# Mutating a nanobody against an LprI family protein

The target is a lysozyme inhibitor LprI family protein from the Enterobacter cloacae complex.

Target sequence: MMSSPMFRQVRNIVLALLLLPPGTVSAASFTCAGVTAQDEKAICADRELSEKDVRMATTLDMLRKVVLMGGRGALQDEQAAWLQKRQACGDNTVCLSHLYDDRIDELNDQYQHIVASFNR

Starting nanobody, numbered sequentially along the chain: QVQLVESGGGLVQAGGSLRLSCAASRRLSISYIMAWFRQAPGKEREFVAKIKLLDGSTTYGDSVKGRFTISRDNAEYLVYLQMDSLKPEDTAVYYCAAQYALFDGDITEENGYWGQGTQVTVSS

Predicted starting complex, target first:
């Protein structure tokens, strides 16, 4: 009869591995290693927020490529102001999620307007 | 996307004051330049005032500088035009407009959002 402590330990290890958090390192548009700001910590720790951050950053990058130099300056100033609002959320994930959703919607609307202007 | 509705127009005697409001259907984007235009019968639409929402900077048309003040509310849903020392020449339909600053130019019917206008009549 096998009553080895190793078999009990192996079974317990397998159960503990099923409880490990899945995919804990998130890929944001900024480097997550060594972040100290509360908003950045929360974004890096939350897969949905990290995905929103990448979407926002990608949308912004595409918009910057289709506007004139004066428009890029305006977008840069707006993004700086938006980042101050994000920092003010701290680690509040509801605040962060709402802020990202609004920014993504706004950037998409700006993109649609500029694209429409090309067809005139 | 955003709808703009002007209010506060009416009849006022010369030398009087009036305050127009522009209400947005959603929170005004910090990315907007907000403006007032006016159009008198038989005349072209005239720029009155604008405010860049990002930094609050203002610009006025020469005919209203020193008499009119553009401002916004803290809740980011309203833009105001305070009109003082009104003259009969100020009689017009006043329009509120919004345009994204990334267009880096004058507000146009094609790129901007426009209200339907409010009548201001200044009697002598």
């Amino acid at each position: 009869m096998m009553s080895s402590p190793m078999f009990r330990q192996v079974r317990n290890i397998v159960l503990a591995l099923l409880l490990l958090p899945p995919g804990t390192v998130s890929a944001a548009s900024f480097t997550c290693a060594g972040v100290t700001a509360q908003d950045e910590k929360a974004i890096c720790a939350d897969r949905e927020l990290s995905e929103k951050d990448v979407r926002m950053a990608t949308t912004l990058d595409m918009l910057r490529k289709v506007v004139l130099m004066g428009g890029r300056g305006a977008l840069q100033d707006e993004q700086a102001a938006w980042l101050q609002k994000r920092q003010a959320c701290g680690d509040n994930t509801v605040c962060l999620s709402h802020l990202y959703d609004d920014r993504i919607d706004e950037l998409n609307d700006q993109y649609q307007h500029i694209v429409a202007s090309f067809n005139r | 996307q955003v709808q703009l509705v002007e209010s506060g127009g009416g009849l006022v005697q010369a030398g009087g004051s009036l305050r127009l409001s522009c209400a947005a259907s959603r929170r005004l984007s910090i990315s907007y330049i907000m403006a007032w235009f006016r159009q008198a019968p038989g005349k072209e639409r005239e720029f009155v005032a604008k405010i860049k929402l990002l930094d609050g900077s203002t610009t006025y048309g020469d005919s209203v500088k020193g008499r009119f003040t553009i401002s916004r509310d803290n809740a980011e849903y309203l833009v105001y035009l305070q009109m003082d020392s009104l003259k009969p020449e100020d009689t017009a339909v006043y329009y509120c407009a919004a345009q994204y600053a990334l267009f880096d130019g004058d507000i146009t019917e094609e790129n901007g959002y426009w209200g339907q206008g409010t009548q201001v009549t200044v009697s002598s």

Every structure and effect on binding described here is computed, not measured.

## Serine 31 to histidine, leucine 102 to glutamine

The nanobody's Ser31 hydrogen-bonds to target Glu78 and Glu106, while its Leu102 rests against target Leu63, Val67, Gly71, Leu75, Gln110 and Ile114. Do these mutations tighten or loosen predicted binding?

They loosen it greatly, by the look of it, and leave no reliable pose. A polar amide probably suits that greasy patch poorly, though the bulkier histidine may share the blame.

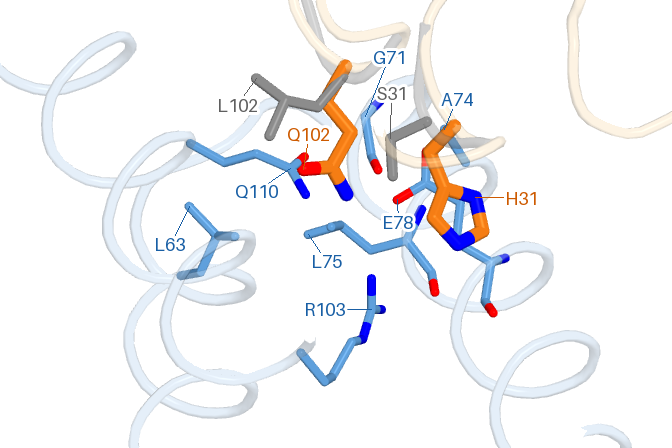
Leucine 102 to glutamine and serine 31 to histidine, overlaid on the earlier pose near target Leu75 and Glu78, with old side chains gray, new ones orange and target residues blue. Here and below, any dashes link polar atoms that lie close in one sampled model; the text follows the consensus of the predictions, so the two can differ.

## Tyrosine 100 to alanine, glutamate 110 to isoleucine

In CDR3, Tyr100 hydrogen-bonds to target Asp109 and lies against it and Gln110. The nanobody's Glu110 touches target Arg120. Is predicted binding tighter, looser or the same?

Looser, with an uncertain pose. Losing a broad ring or an acid beside an arginine could each be costly.

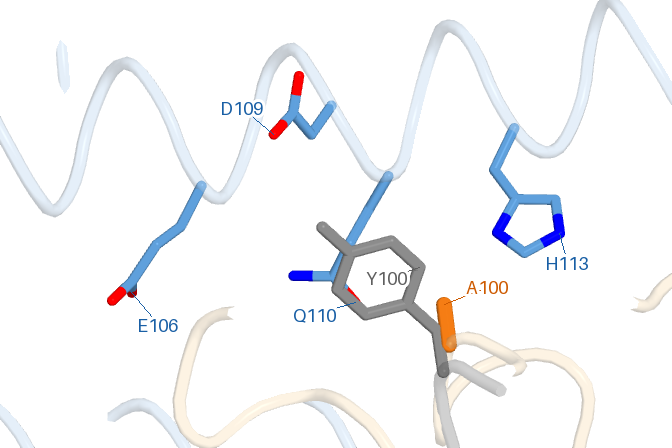
Tyrosine 100 to alanine, near target Asp109 and Gln110.

## Serine 29 to arginine, serine 31 to lysine, asparagine 111 to glutamine, tyrosine 113 to glutamine

Both serines hydrogen-bond to target Glu106, and Ser31 also to Glu78. Asn111 bonds to target Arg120, and Tyr113 to Asp109 and His113. Does this candidate improve predicted binding?

No, it is a large regression, with no dependable placement. Positive charges look apt beside acids, but these long side chains may not fit where serines do.

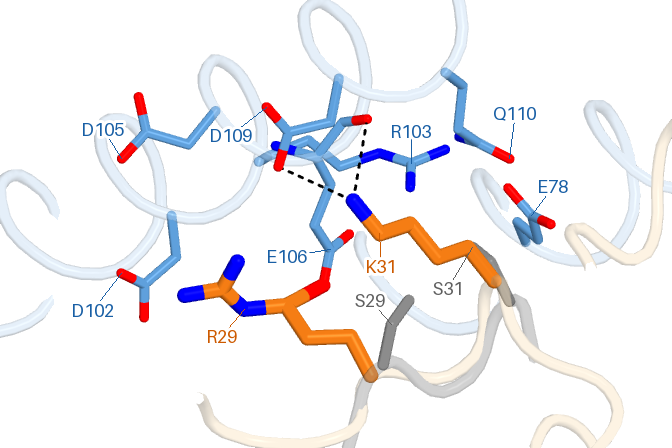
Serine 31 to lysine and serine 29 to arginine, near target Glu78 and Glu106.

## Serine 29 to threonine, leucine 102 to isoleucine, phenylalanine 103 to leucine, aspartate 104 to asparagine

Ser29 bonds to target Glu106, and Leu102 occupies the greasy patch. Phe103 leans on target His113 and Ile114, and Asp104 on Gly70. Is this candidate predicted to at least match the starting design?

Yes, and it far surpasses it, becoming the working design. Thr29 keeps the hydrogen bond and adds packing on Glu106. Ile102 trades Val67 and Gly71 for target Ala74, Leu103 keeps Ile114, and Asn104 bonds to Gly70's backbone. The nanobody's Arg26 and Arg27 gain salt bridges to target Asp109 and Asp102, although Tyr100 lets go of Asp109. These conservative swaps plausibly refine the fit, but none can be credited alone.

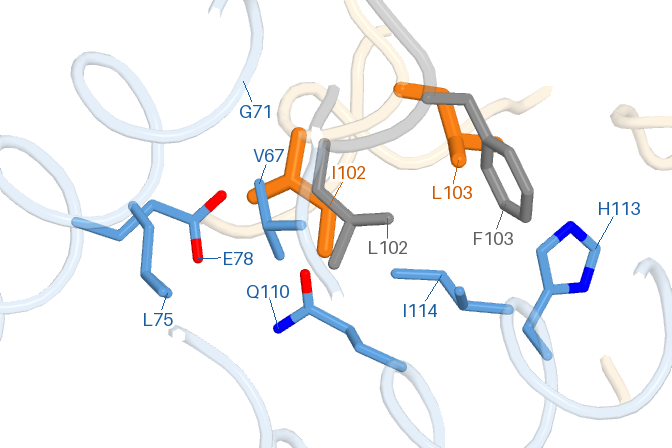
Leucine 102 to isoleucine and phenylalanine 103 to leucine, near target Leu75, His113 and Ile114.

## Leucine 28 to isoleucine, isoleucine 30 to alanine

In CDR1, Leu28 has no lasting contact, and Ile30 touches target Glu78. Is affinity expected to rise?

Yes, an increase is expected, and both mutations join the working design. Neither new residue holds onto the target. However, the nanobody's Leu54 now reaches Glu78, and Tyr100 meets Glu106 and regains its Asp109 bond, while the Arg26 salt bridge goes. A trimmer loop may let its neighbors settle differently.

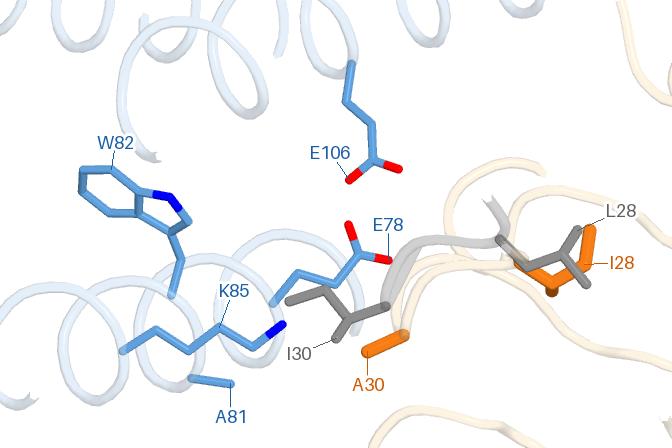
Isoleucine 30 to alanine and leucine 28 to isoleucine, near target Glu78 and Ala81.

## Threonine 29 to serine, alanine 101 to leucine, leucine 103 to aspartate, asparagine 104 to methionine

Thr29 bonds to target Glu106, and Ala101 grazes Ala74 and Glu78. Leu103 touches target His113 and Ile114, and Asn104 bonds to Gly70. What happens to predicted binding strength?

It is about the same, so the working design stays. Ser29 retains its bond, Leu101 meets Ala74, Asp103 hydrogen-bonds to His113, and Met104 covers target Gly70 and Gly71. These gains may offset the lost hydrogen bonds from nanobody positions 100 and 104.

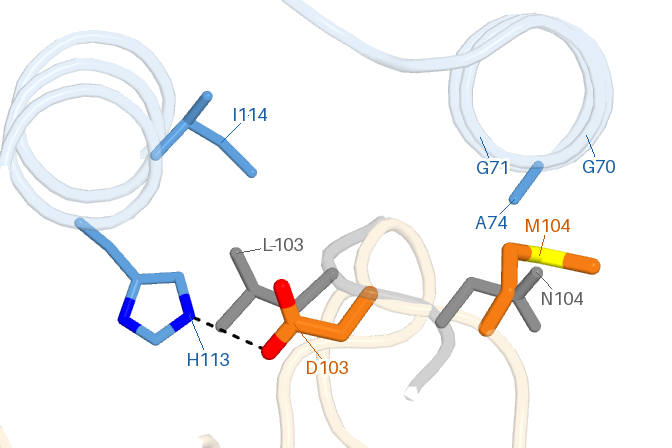
Asparagine 104 to methionine and leucine 103 to aspartate, near target Gly70 and His113.

## Tyrosine 32 to tryptophan, threonine 108 to asparagine

Tyr32 only brushes target Glu106 and Asp109, and Thr108 brushes Arg120. Does the modelled grip tighten or loosen?

It appears to loosen sharply. Trp32 skims Glu106 and Asn108 makes no stable contact. Elsewhere, Leu54 loses target Glu78 and Asn104 its bond to Gly70. The previous candidate tolerated similar losses, so the contacts don't explain the drop.

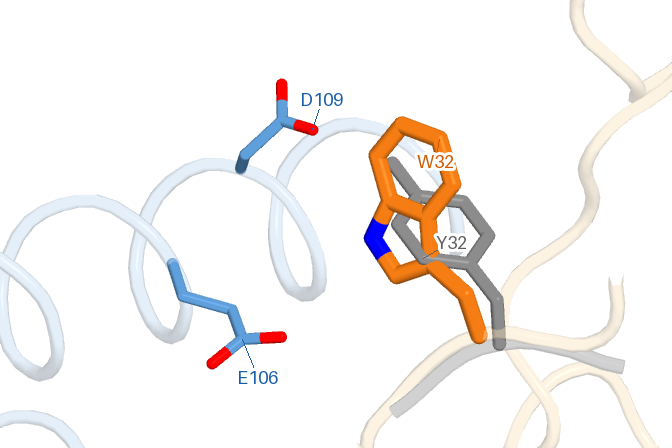
Tyrosine 32 to tryptophan, near target Glu106 and Asp109.

## Leucine 54 to alanine, isoleucine 102 to proline

Leu54, in CDR2, lies on target Asp77 and Glu78, and Ile102 fills the patch around Leu63, Leu75 and Ile114. Tighter, looser or the same in the prediction?

Much looser, without a trustworthy pose. Both mutations remove hydrophobic bulk, and proline may also distort CDR3.

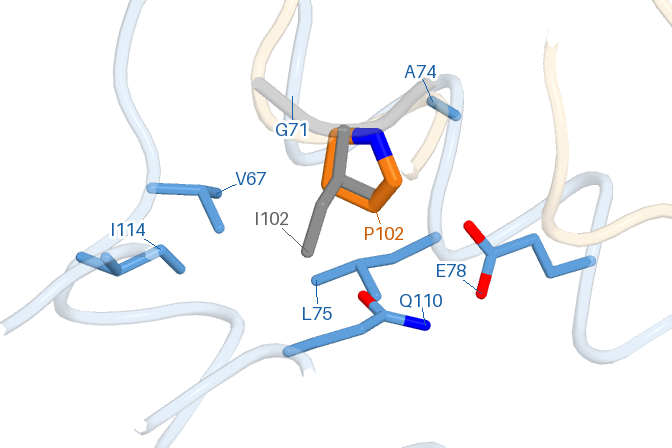
Isoleucine 102 to proline, near target Leu75 and Ile114.

## Threonine 29 to tyrosine, leucine 54 to glutamine, leucine 103 to threonine, asparagine 111 to arginine

Thr29 bonds to target Glu106, and Leu54 covers Asp77 and Glu78. Leu103 meets target His113 and Ile114, and Asn111 hardly reaches His113. Is this a predicted improvement?

No, it is a steep regression, and the pose is unresolved. Tyrosine may crowd a site that accepts serine and threonine, though any of the four mutations could contribute.

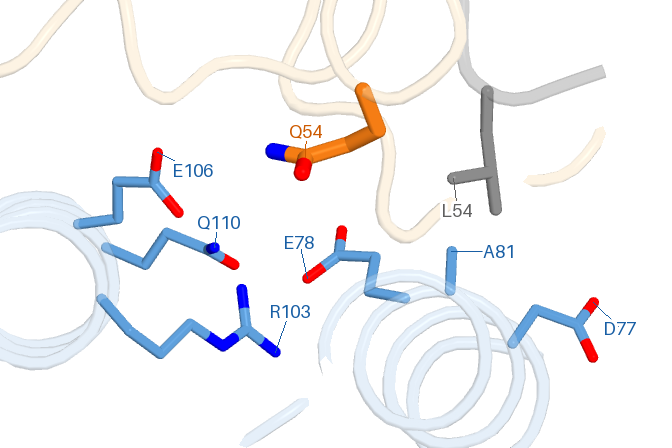
Leucine 54 to glutamine, near target Asp77 and Glu78.

## Methionine 34 to isoleucine, aspartate 106 to proline

Neither nanobody residue makes a sustained target contact. Does predicted binding at least equal the working design's?

Yes, it surpasses it, and both mutations are kept. The new residues also stay clear of the target, so contacts offer no explanation. Isoleucine might firm up the core, or proline might stiffen CDR3 in a useful shape.

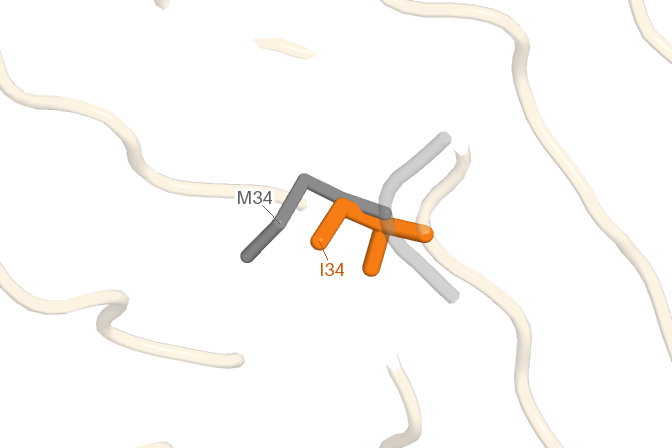
Methionine 34 to isoleucine, with no target residue close enough to draw.

## Tyrosine 32 to glutamine, alanine 101 to lysine, asparagine 104 to serine, glutamate 110 to tyrosine

Tyr32 skims target Asp109, and Ala101 skims Ala74 and Glu78. Asn104 bonds to target Gly70, and Glu110 touches Arg120. Should we expect higher affinity?

No, a large decrease is expected, and no convincing pose emerges. Lysine may put a charge too near the greasy patch, but the causes can't be separated.

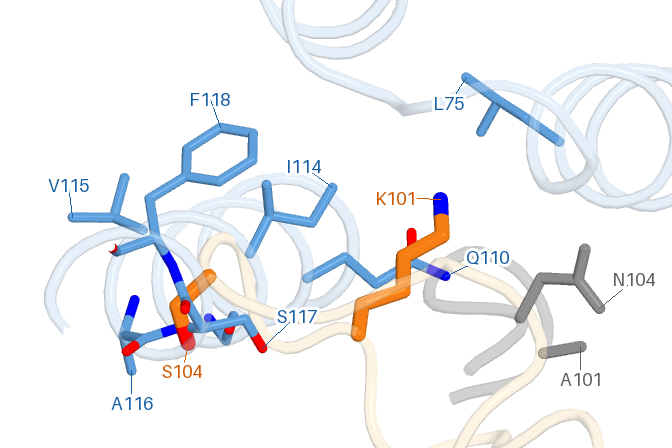
Asparagine 104 to serine and alanine 101 to lysine, overlaid on the earlier pose with target Leu75, His113 and Ile114.

## Threonine 29 to asparagine, lysine 52 to asparagine, isoleucine 102 to tyrosine, asparagine 104 to lysine

Thr29 and Asn104 bond to target Glu106 and Gly70 respectively, Ile102 sits in the greasy patch, and Lys52 has no regular contact. How does computed binding strength respond?

It falls heavily, leaving the pose in doubt. One possibility is that tyrosine is too large and polar for a site that takes leucine or isoleucine.

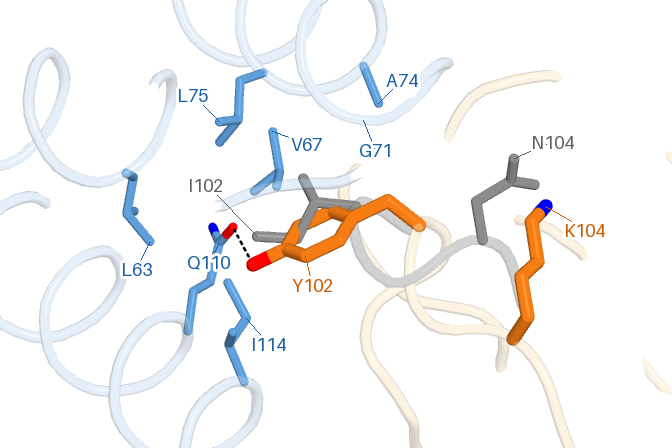
Isoleucine 102 to tyrosine and asparagine 104 to lysine, near target Leu63, Gly71 and Leu75.

## Tyrosine 100 to serine, asparagine 104 to histidine

Tyr100 now spans target Glu106, Asp109, Gln110 and His113, bonding to Asp109. Asn104 holds the backbone of target Gly70. Is predicted binding tightened or loosened?

Loosened considerably, it seems, with no settled pose. Serine keeps a hydroxyl but lacks the ring's reach and surface, a likely cost whatever histidine does.

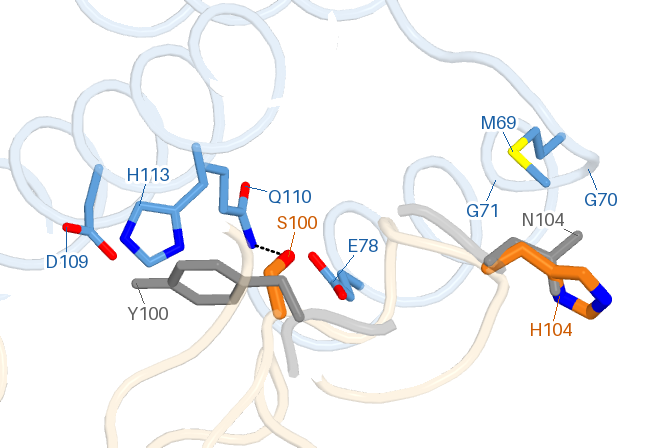
Tyrosine 100 to serine and asparagine 104 to histidine, near target Asp109 and Gly70.

## Leucine 53 to alanine, tyrosine 100 to arginine, leucine 103 to phenylalanine, asparagine 104 to glycine

Leu53 has no firm contact. Tyr100 covers the target helix around Asp109, Leu103 meets His113 and Ile114, and Asn104 bonds to Gly70. What is the predicted verdict on binding?

Far looser. Yet Arg100 forms a salt bridge with target Glu106, and Phe103 extends to Ser117. Meanwhile Gly104 scarcely reaches Gly70, Ile102 trades target Ala74 for Val67, and Tyr113 loses its bond to target His113. The new charge pair apparently cannot offset the other changes.

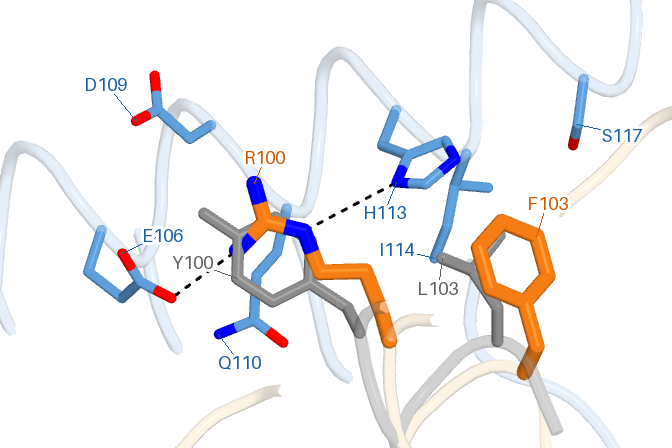
Tyrosine 100 to arginine and leucine 103 to phenylalanine, near target Glu106, His113 and Ser117.

## Threonine 29 to alanine, isoleucine 102 to glutamine, leucine 103 to phenylalanine, tyrosine 113 to leucine

Thr29 and Tyr113 hydrogen-bond to target Glu106 and His113 respectively, while Ile102 and Leu103 flank target Ile114. Does modelled binding improve?

No, it regresses severely, and no pose is credible. Two bonding hydroxyls vanish and glutamine again replaces a greasy residue at 102, all plausible costs.

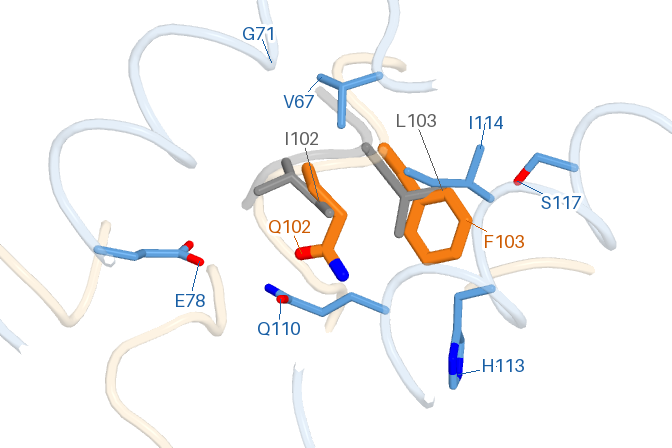
Isoleucine 102 to glutamine and leucine 103 to phenylalanine, overlaid on the earlier pose near target Gln110 and Ile114.

## Leucine 54 to phenylalanine, tyrosine 113 to phenylalanine

Leu54 rests on target Asp77 and Glu78, and Tyr113 bonds to target His113. Is this candidate predicted to bind at least as well as the working design?

No, it falls far short. Phe54 touches only Asp77, Phe113 lies against His113 without hydrogen-bonding, and Tyr100 loses Glu106 and Asp109. The missing hydroxyl or the bulkier ring at 54 may shift the interface.

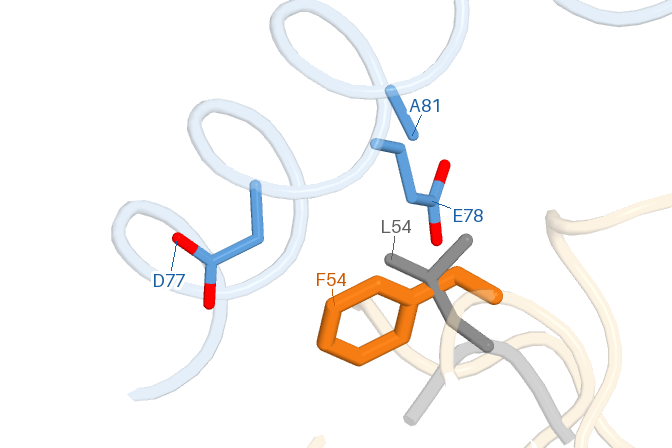
Leucine 54 to phenylalanine, near target Asp77, Glu78 and Ala81.

## What this target wants

The best design carries Ile28, Thr29, Ala30, Ile34, Ile102, Leu103, Asn104 and Pro106. It is predicted to bind far better than the start, with a confidently modelled interface.

Final sequence: QVQLVESGGGLVQAGGSLRLSCAASRRITASYIIAWFRQAPGKEREFVAKIKLLDGSTTYGDSVKGRFTISRDNAEYLVYLQMDSLKPEDTAVYYCAAQYAILNGPITEENGYWGQGTQVTVSS

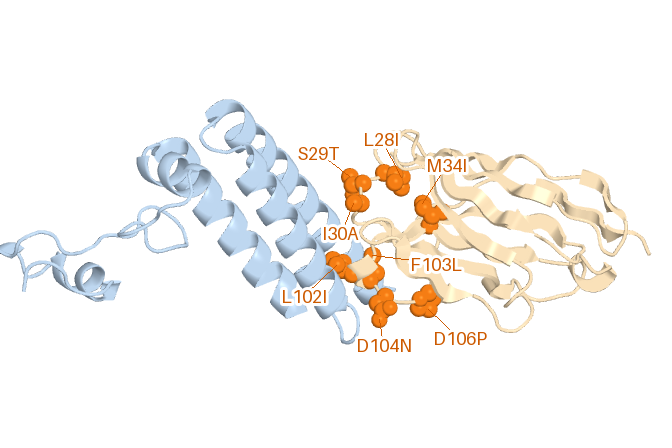
The final complex, with the target pale blue, the nanobody pale orange and its mutated side chains as orange spheres.

The predictions favor a branched hydrophobic side chain at nanobody position 102, against target Leu63, Leu75 and Ile114. They favor tyrosine at 100 along the helix bearing Asp109, and small hydroxyl residues at 29 and 31 facing Glu106. The best design also keeps Leu54 on target Asp77 and Glu78, Tyr113 bonded to target His113, and Glu110 beside target Arg120.

Positions 103 and 104 look more flexible. Leucine and asparagine serve well against target Ile114 and Gly70, but a candidate with aspartate and methionine holds level. Residues away from the interface also merit attention.

The predictions argue against glutamine, proline or tyrosine at 102, replacing Tyr100, Leu54 or Tyr113, and large side chains at 29 or 31. Every candidate combines mutations, so these single-position preferences remain inferences.